# Predicted Effects of Substitutions in a Nanobody Against a DUF6086 Family Protein

The target was a DUF6086 family protein from Actinomycetes, and the binder was a 116-residue nanobody. All structures and binding effects described here were computed; they are plausible, but none has been measured. Residues are numbered sequentially along each chain shown, not by an antibody scheme.

Target sequence: MSQYYEMDGETLWNPATGVSRLFLRQVADFEAELGLPSGIGPMTGDESELDAVAFGAFVKALSAWYQGLHHPVLRALSEGFVVAVLALADRAGTAWGEDVSDPQLRERVPELLRSMAR

Starting design: QVQLVESGGGLVQPRGSLRLSCAASGFTGGPILMSWYRQAPGKEREMVSTIFIKNDITNYSDSVKGRFTISRDNAKNTVYLHMNSLKPEDTAVYYCNALSRRDFPWGQGTQVTVSS

Modelled complex:
């Protein structure tokens, strides 16, 4: 069983339900951490609609937050989610390259994209 | 509606210093994040520095770490970019950006030119 992440009529990502549930829990946690809505909508009929404007803002804030972290354990705990959000942004055509100078993030995004079903 | 006005750009010699200012107005809730970006001729725009308004957590690109400092004045809704040890490669238009819940305004830009 799988779920869909969509924007403006285009499917961006079609993960298995278990992957999707974990991702959405992390979305909620980081929305709280950043004080921003993510633009990633709730599942309705196994589809989440992304709001391009809100998602773009979330990508910028999350990128800034992560790159400002100095605690190695906190970076390790959050890196996977950040890479997943950036991979989703890349598919959405949301500009993210101007926000990210971290070479590890820039390397890992294409790697994860190879495993993200459409 | 939020408006951002940059100032403080100019022509400076190598190893010189400048302070850029970004004055924000029209917020109906305050910004969450304020940032400086720059765009050199023929290059893509890139992040220079960011500051979270709530807790003053800052971030810098590797190219400016140790030379540039972002700061803000709480009373004036103003952020600053203190640029020291300037190099010709810092020549660019510098843009201020603010992020609130659904507003993402940009300033008009201010030119910084470091002569070689």
């Amino acid at each position: 069983m799988s779920q869909y992440y969509e924007m403006d009529g285009e499917t961006l990502w079609n993960p298995a339900t278990g992957v999707s549930r974990l991702f959405l829990r992390q979305v909620a946690d980081f929305e709280a951490e950043l004080g921003l809505p993510s633009g990633i909508g709730p599942m309705t009929g196994d589809e989440s609609e992304l709001d391009a404007v809100a998602f773009g803002a979330f990508v910028k804030a999350l990128s800034a937050w992560y790159q400002g972290l100095h605690h190695p354990v906190l970076r390790a705990l959050s890196e996977g989610f950040v890479v997943a959000v950036l991979a989703l942004a890349d598919r959405a055509g949301t500009a993210w390259g101007e926000d990210v100078s971290d070479p590890q993030l820039r390397e890992r995004v294409p790697e994860l994209l190879r495993s993200m079903a459409r | 509606q939020v408006q951002l006005v940059e100032s403080g750009g100019g022509l400076v010699q190598p190893r010189g210093s400048l302070r850029l200012s970004c004055a924000a107005s029209g917020f109906t809730g305050g910004p969450i994040l304020m940032s400086w970006y720059r765009q050199a001729p023929g290059k893509e725009r890139e992040m220079v520095s960011t500051i979270f308004i709530k807790n003053d957590i800052t971030n810098y690109s590797d190219s400016v770490k140790g030379r540039f400092t972002i700061s803000r004045d709480n009373a004036k809704n103003t952020v600053y970019l203190h640029m020291n040890s300037l190099k010709p490669e810092d020549t660019a238009v510098y843009y201020c950006n603010a992020l609130s819940r659904r507003d993402f305004p940009w300033g008009q830009g201010t030119q910084v030119t470091v002569s070689s």

The starting design sat on a mostly helical face of the target. From CDR1, binder I32 packed against target L36 and binder L33 against target A64. In CDR2, T50 also met A64, F52 covered target L34, A64 and W65, and N59 lay against target Q67 and G68. In CDR3, L99 filled a nonpolar patch formed by target L36 and A57, while the side chain of R101 hydrogen-bonded to the backbone of target G35.

The binder's framework contributed at the edge. Y37 packed on target E98 and hydrogen-bonded to D99, R45 formed a salt bridge with E98, and M47 paired with E98 backbone to backbone. The face was therefore largely nonpolar, with an acidic rim at E98 and D99. Each mutant below was compared with the working design, meaning the best design at that point.

## 1. N59->W

The substitution N59->W, in CDR2, placed a large aromatic side chain where the binder had a small polar one. The mutant ranked far lower, and the starting design remained the working design. N59 had packed on target Q67 and G68; with W59 the model gave no placement reliable enough to read contacts from. Tryptophan lacks the amide group of asparagine, which probably suited the polar neighbor Q67.

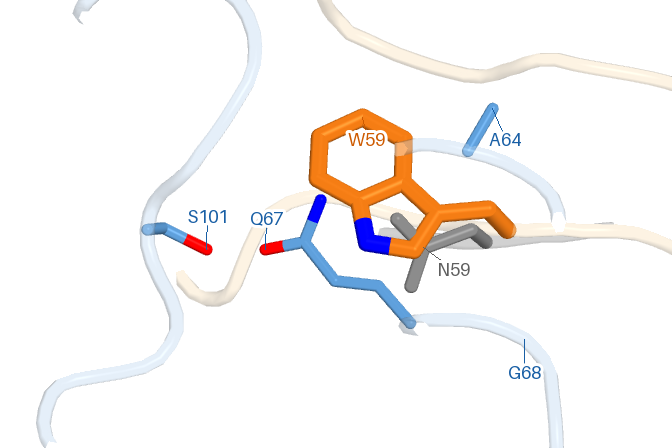
Close-up of N59->W, with the old side chain in gray, the new one in orange, and target residues A64, Q67, G68 and S101 in blue. The close-ups each come from a single predicted structure, whose polar contacts are dashed; the text counts only contacts that most of the models share.

## 2. L99->F

In CDR3, L99->F exchanged a branched aliphatic side chain for a flat aromatic ring. Predicted affinity fell sharply, so the working design was unchanged. L99 had packed on target L36 and A57, whereas the pose of the F99 mutant was too uncertain to interpret. Both residues are nonpolar, so the larger ring may simply have fitted this patch poorly.

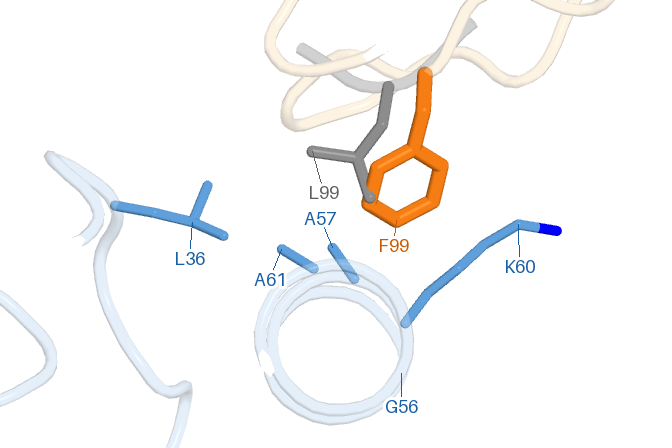
Close-up of L99->F with target residues L36, G56, A57, K60 and A61.

## 3. L33->D

L33->D put a negative charge in CDR1 in place of a nonpolar side chain. It was predicted to destabilize the complex by a wide margin, and the working design stood. L33 had rested on target A64, and no dependable arrangement was found for D33. A charged group gains nothing from an alanine surface and would probably pay to lose its water there.

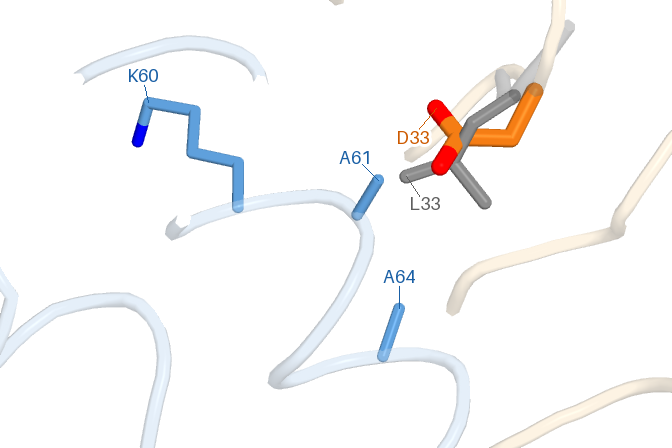
Close-up of L33->D, laid onto the earlier design's pose, with target residues K60, A61 and A64.

## 4. N59->L

Position 59 in CDR2 was changed again, this time by N59->L, which substituted an aliphatic side chain of similar size. The mutant was far inferior by the score and was not carried forward. The asparagine contacts with target Q67 and G68 could not be traced in the mutant, whose modelled position was unreliable. As with tryptophan, the amide was gone, and its loss is a likely contributor.

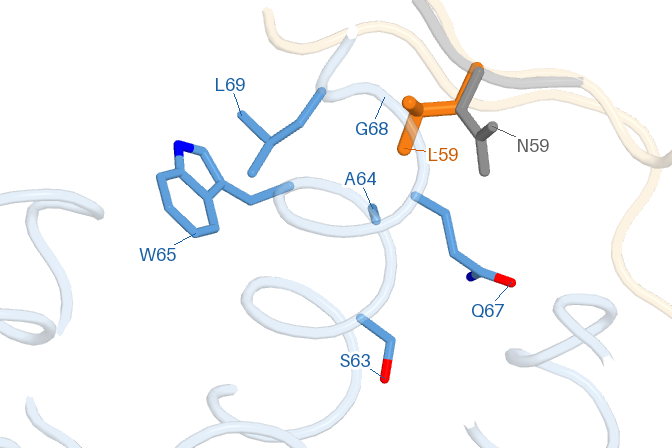
Close-up of N59->L, laid onto the earlier design's pose, with target residues S63, A64, W65, Q67, G68 and L69.

## 5. I32->V

I32->V removed a single carbon from a nonpolar CDR1 side chain. The mutant ranked higher than the starting design and became the working design. V32 still packed on target L36, as I32 had. Elsewhere, binder L33 gained packing on target A61, while binder R45 came near target K60, an unfavorable approach of two positive charges. The slimmer side chain may have let the neighboring L33 settle more closely, although the contacts do not prove it.

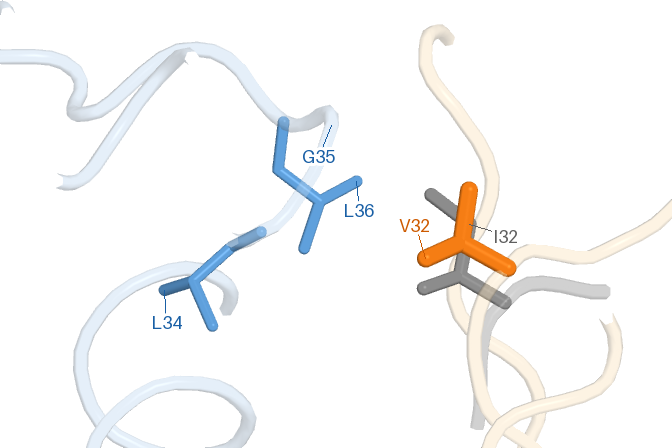
Close-up of I32->V with target residues L34, G35 and L36.

## 6. F104->Y

F104->Y, near the end of CDR3, added one hydroxyl group to an aromatic ring. Computed binding went up, and the mutant was adopted as the working design. F104 had packed on target V53, A54 and A57, and Y104 touched the same three residues. The hydroxyl is the only chemical difference and presumably underlies the gain, but the contacts do not show how.

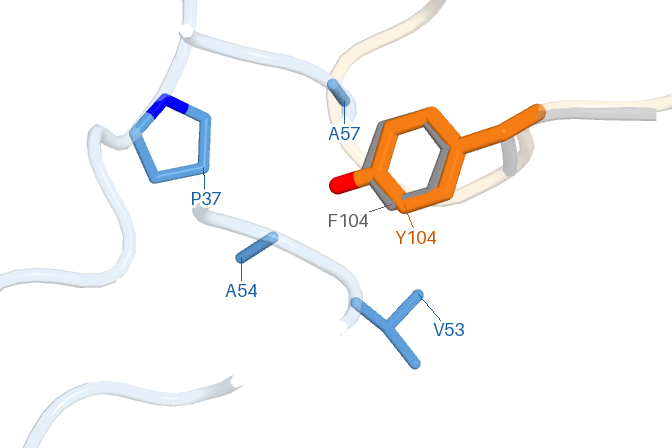
Close-up of F104->Y with target residues P37, V53, A54 and A57.

## 7. Y104->R

Y104->R replaced the new tyrosine with a long, positively charged side chain. Predicted affinity dropped by a large amount, and Y104 was retained. R104 kept its packing on target V53 and A57 but lost A54. Binder L99 also let go of target L36 and A61, while binder R45 moved away from the like charge of target K60. That relief did not offset the rest, probably because a charged side chain is a poor match for a patch of valine and alanines.

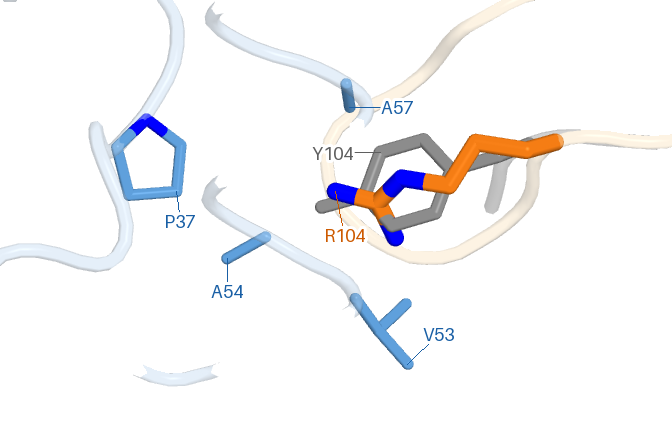
Close-up of Y104->R with target residues P37, V53, A54 and A57.

## 8. L99->F

L99->F was tested once more, now in a binder that also carried V32 and Y104. The mutant again ranked far lower, leaving the working design in place. By this stage L99 packed on target L36, A57, K60 and A61, and the phenylalanine version had no trustworthy pose. The repeated result in a changed background fits the earlier inference that the aromatic ring is too large for this site.

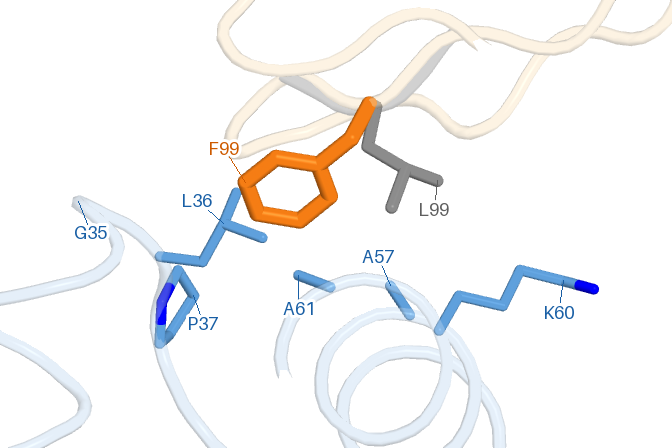
Close-up of L99->F, laid onto the earlier design's pose, with target residues G35, L36, P37, A57, K60 and A61.

## 9. L33->F

In CDR1, L33->F kept the side chain nonpolar but made it larger and aromatic. The complex was predicted to be strongly destabilized, and the working design did not change. L33 had packed on target A61 and A64; the contacts of F33 could not be assigned with confidence. Since polarity was preserved here, unlike in L33->D, excess size is the likelier problem.

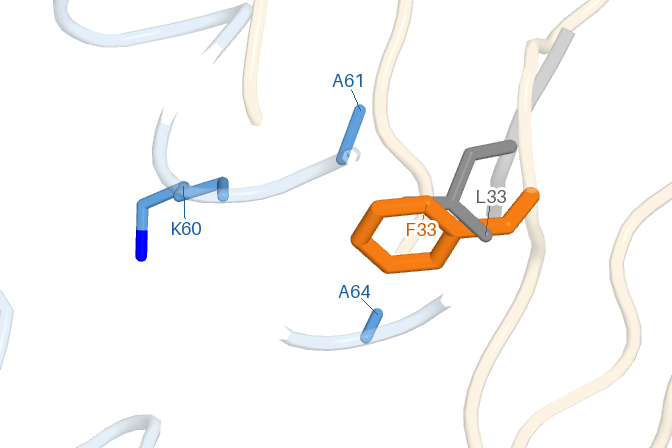
Close-up of L33->F with target residues K60, A61 and A64.

## 10. Y104->W

Y104->W exchanged one aromatic CDR3 side chain for a bulkier one. The mutant was inferior by the score, though not by the large margin seen with arginine, and Y104 stayed. W104 packed on target V53, A54 and A57, exactly as Y104 had. The contacts therefore do not explain the decline; the extra bulk may have been accommodated at some cost.

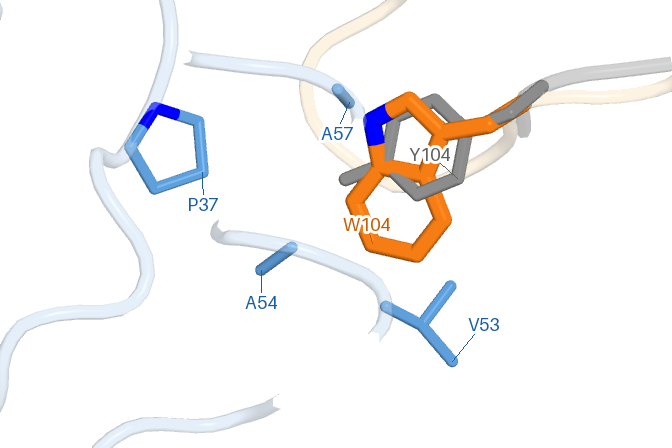
Close-up of Y104->W with target residues P37, V53, A54 and A57.

## 11. T50->M

T50->M lengthened a short side chain at the start of CDR2. Computed binding went down, and the substitution was not kept. T50 had packed on target A64, while M50 only grazed A64 and K60. Binder F52 gained target A61 and binder I57 gained G68, but L33 lost A64 and Y37 lost E98. Binder R45 also moved away from target K60. The longer methionine probably disturbed its neighbors more than it helped them.

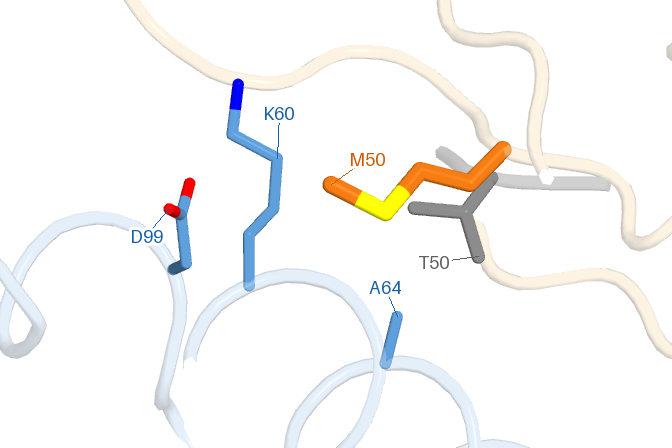
Close-up of T50->M with target residues K60, A64 and D99.

## 12. I53->F/I57->L

Two CDR2 substitutions were made together: I53->F, which introduced an aromatic ring, and I57->L, which moved the branch point of an aliphatic side chain. The double mutant was predicted to stabilize the complex and became the working design. Position 53 had no lasting contact with the target before or after. I57 had only brushed target G68, whereas L57 packed on both W65 and G68; binder L33 meanwhile lost A64. The new packing on W65 is a plausible source of the gain, but the two substitutions were not separated, so neither can be credited.

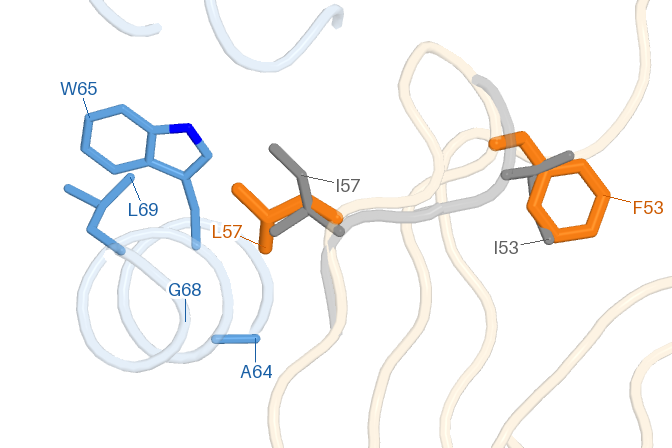
Close-up of I53->F/I57->L with target residues A64, W65, G68 and L69.

## 13. D103->L

D103->L, in CDR3, exchanged a negative charge for a nonpolar side chain. The mutant ranked level with the working design, which was kept. Neither D103 nor L103 made a lasting contact with the target, which probably accounts for the negligible effect.

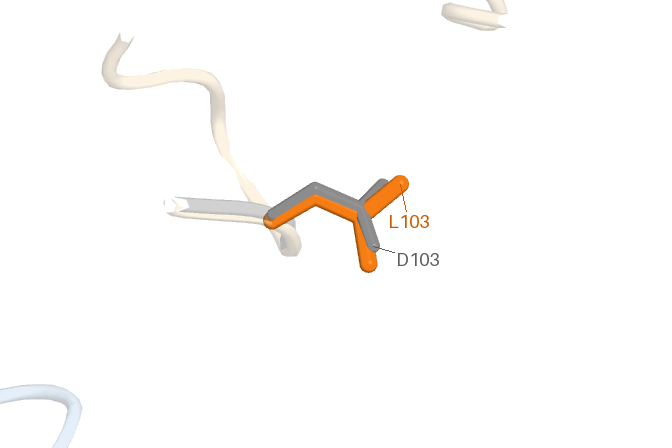
Close-up of D103->L, where no target residue is close enough to be drawn.

## 14. N97->F

N97->F placed a large aromatic ring at the start of CDR3. Predicted affinity fell, and N97 was retained. N97 had scarcely reached target K60, while F97 packed against it. In exchange, binder L99 lost target A61 and binder Y104 lost A54. The added bulk seems to have bought one contact at the expense of better nonpolar ones.

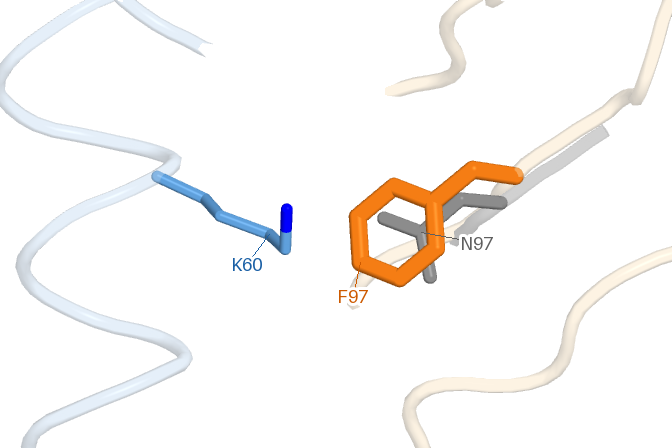
Close-up of N97->F with target residue K60.

## 15. F52->E

F52->E replaced a CDR2 aromatic ring with a negatively charged side chain. The mutant was far inferior by the score, and the working design persisted. F52 had covered target A64 and W65; E52 had no pose firm enough to describe. Glutamate cannot supply the nonpolar, aromatic surface that W65 appears to favor.

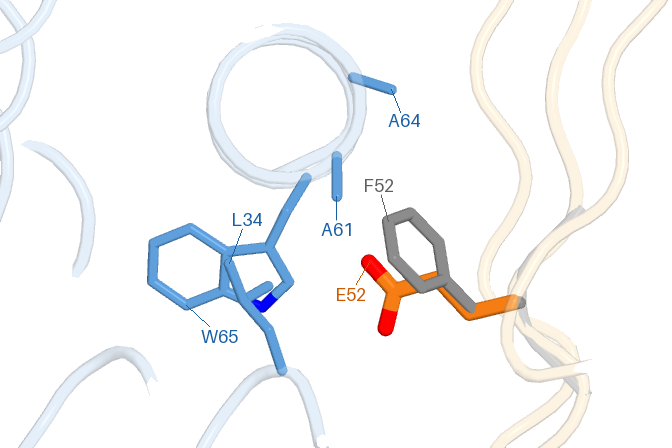
Close-up of F52->E, laid onto the earlier design's pose, with target residues L34, A61, A64 and W65.

## 16. F52->G/N59->S

This mutant combined F52->G, which removed the CDR2 ring entirely, with N59->S, which shortened a polar side chain. It ranked far lower and was set aside. F52 had packed on target A64 and W65, and N59 on Q67 and G68; neither replacement could be placed reliably. Losing the ring probably mattered, but the separate contributions remain unknown.

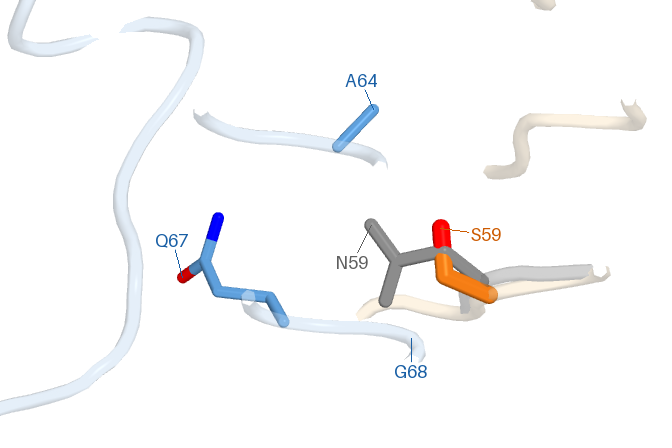
Close-up of N59->S, laid onto the earlier design's pose, with target residues A64, Q67 and G68.

## 17. F52->V

F52->V kept position 52 nonpolar but made it much smaller. Predicted affinity fell steeply, so F52 remained. V52 still packed on target A64 but no longer reached W65, and binder V32 and L99 both lost target L36. A new salt bridge between binder K54 and target E33 did not compensate. The smaller side chain probably left W65 poorly covered.

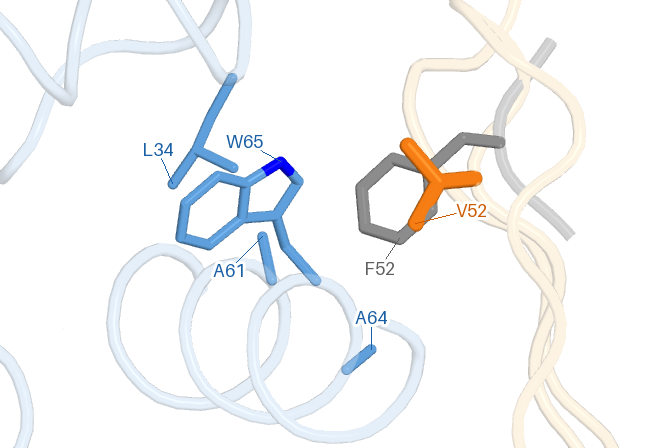
Close-up of F52->V with target residues L34, A61, A64 and W65.

## 18. R101->T

R101->T shortened a charged CDR3 side chain to a small polar one. The complex was predicted to be much less stable, and the working design was left as it was. R101 had hydrogen-bonded to the backbone of target G35, but T101 only skimmed G35 and L36. Binder Y37 also lost its hydrogen bond to target K60, and Y104 lost A54, while R45 moved away from K60. Threonine is probably too short to replace the arginine's reach.

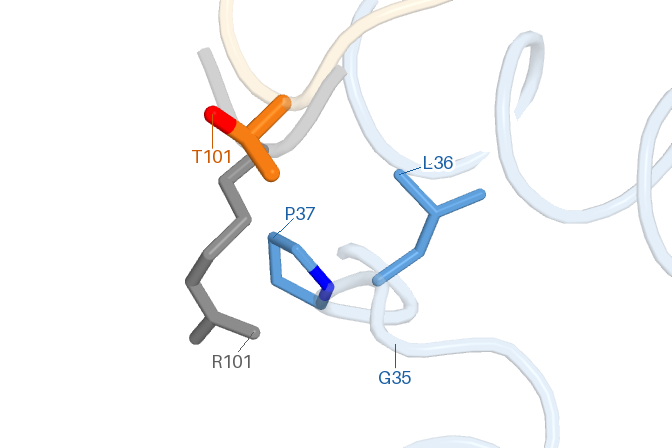
Close-up of R101->T with target residues G35, L36 and P37.

## Final design

The overall best was the double mutant from section 12, which carried I32->V, F104->Y, I53->F and I57->L. It ranked far higher than the starting design, and its modelled interface was confident.

Final design: QVQLVESGGGLVQPRGSLRLSCAASGFTGGPVLMSWYRQAPGKEREMVSTIFFKNDLTNYSDSVKGRFTISRDNAKNTVYLHMNSLKPEDTAVYYCNALSRRDYPWGQGTQVTVSS

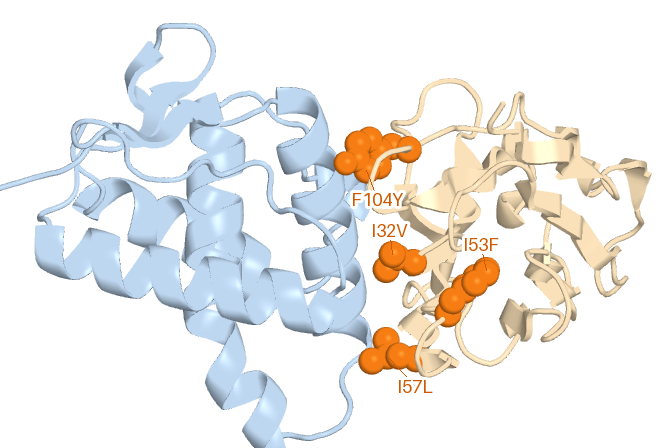
The whole final complex, with the target in pale blue, the binder in pale orange, and the side chains that differ from the start as orange spheres.

## What this target wants from a binder

The predictions favor a closely fitted nonpolar core with polar contacts around it. At position 52, phenylalanine over target A64 and W65 was preferred: valine and glutamate each ranked far lower, as did glycine, though only in combination with N59->S. At 99, leucine suited the patch around target L36, A57 and A61, and phenylalanine failed to improve on it in two backgrounds. Position 33 favored leucine over both a charge and a larger ring.

Position 104 called for an aromatic side chain against target V53, A54 and A57. Tyrosine ranked above phenylalanine and tryptophan, and arginine was much worse. At 32, valine was preferred to isoleucine against target L36, and at 50 threonine was preferred to the longer methionine.

Among the polar positions, asparagine at 59 was favored beside target Q67 and G68; tryptophan and leucine were both far worse, while serine was never tested alone. Arginine at 101 was favored for its hydrogen bond to the G35 backbone. Binder Y37, R45 and M47 engaged the acidic rim at target E98 and D99, but they were never varied, so their importance is only inferred.

Leucine at 57 is promising for its packing on target W65, with the caveat that it arrived together with F53. Position 103 appeared tolerant of the one change tried. The predictions advise against placing charge in the nonpolar core, trimming the ring at 52, or adding bulk at 33, 50, 97 or 99, where a new contact can cost neighboring ones.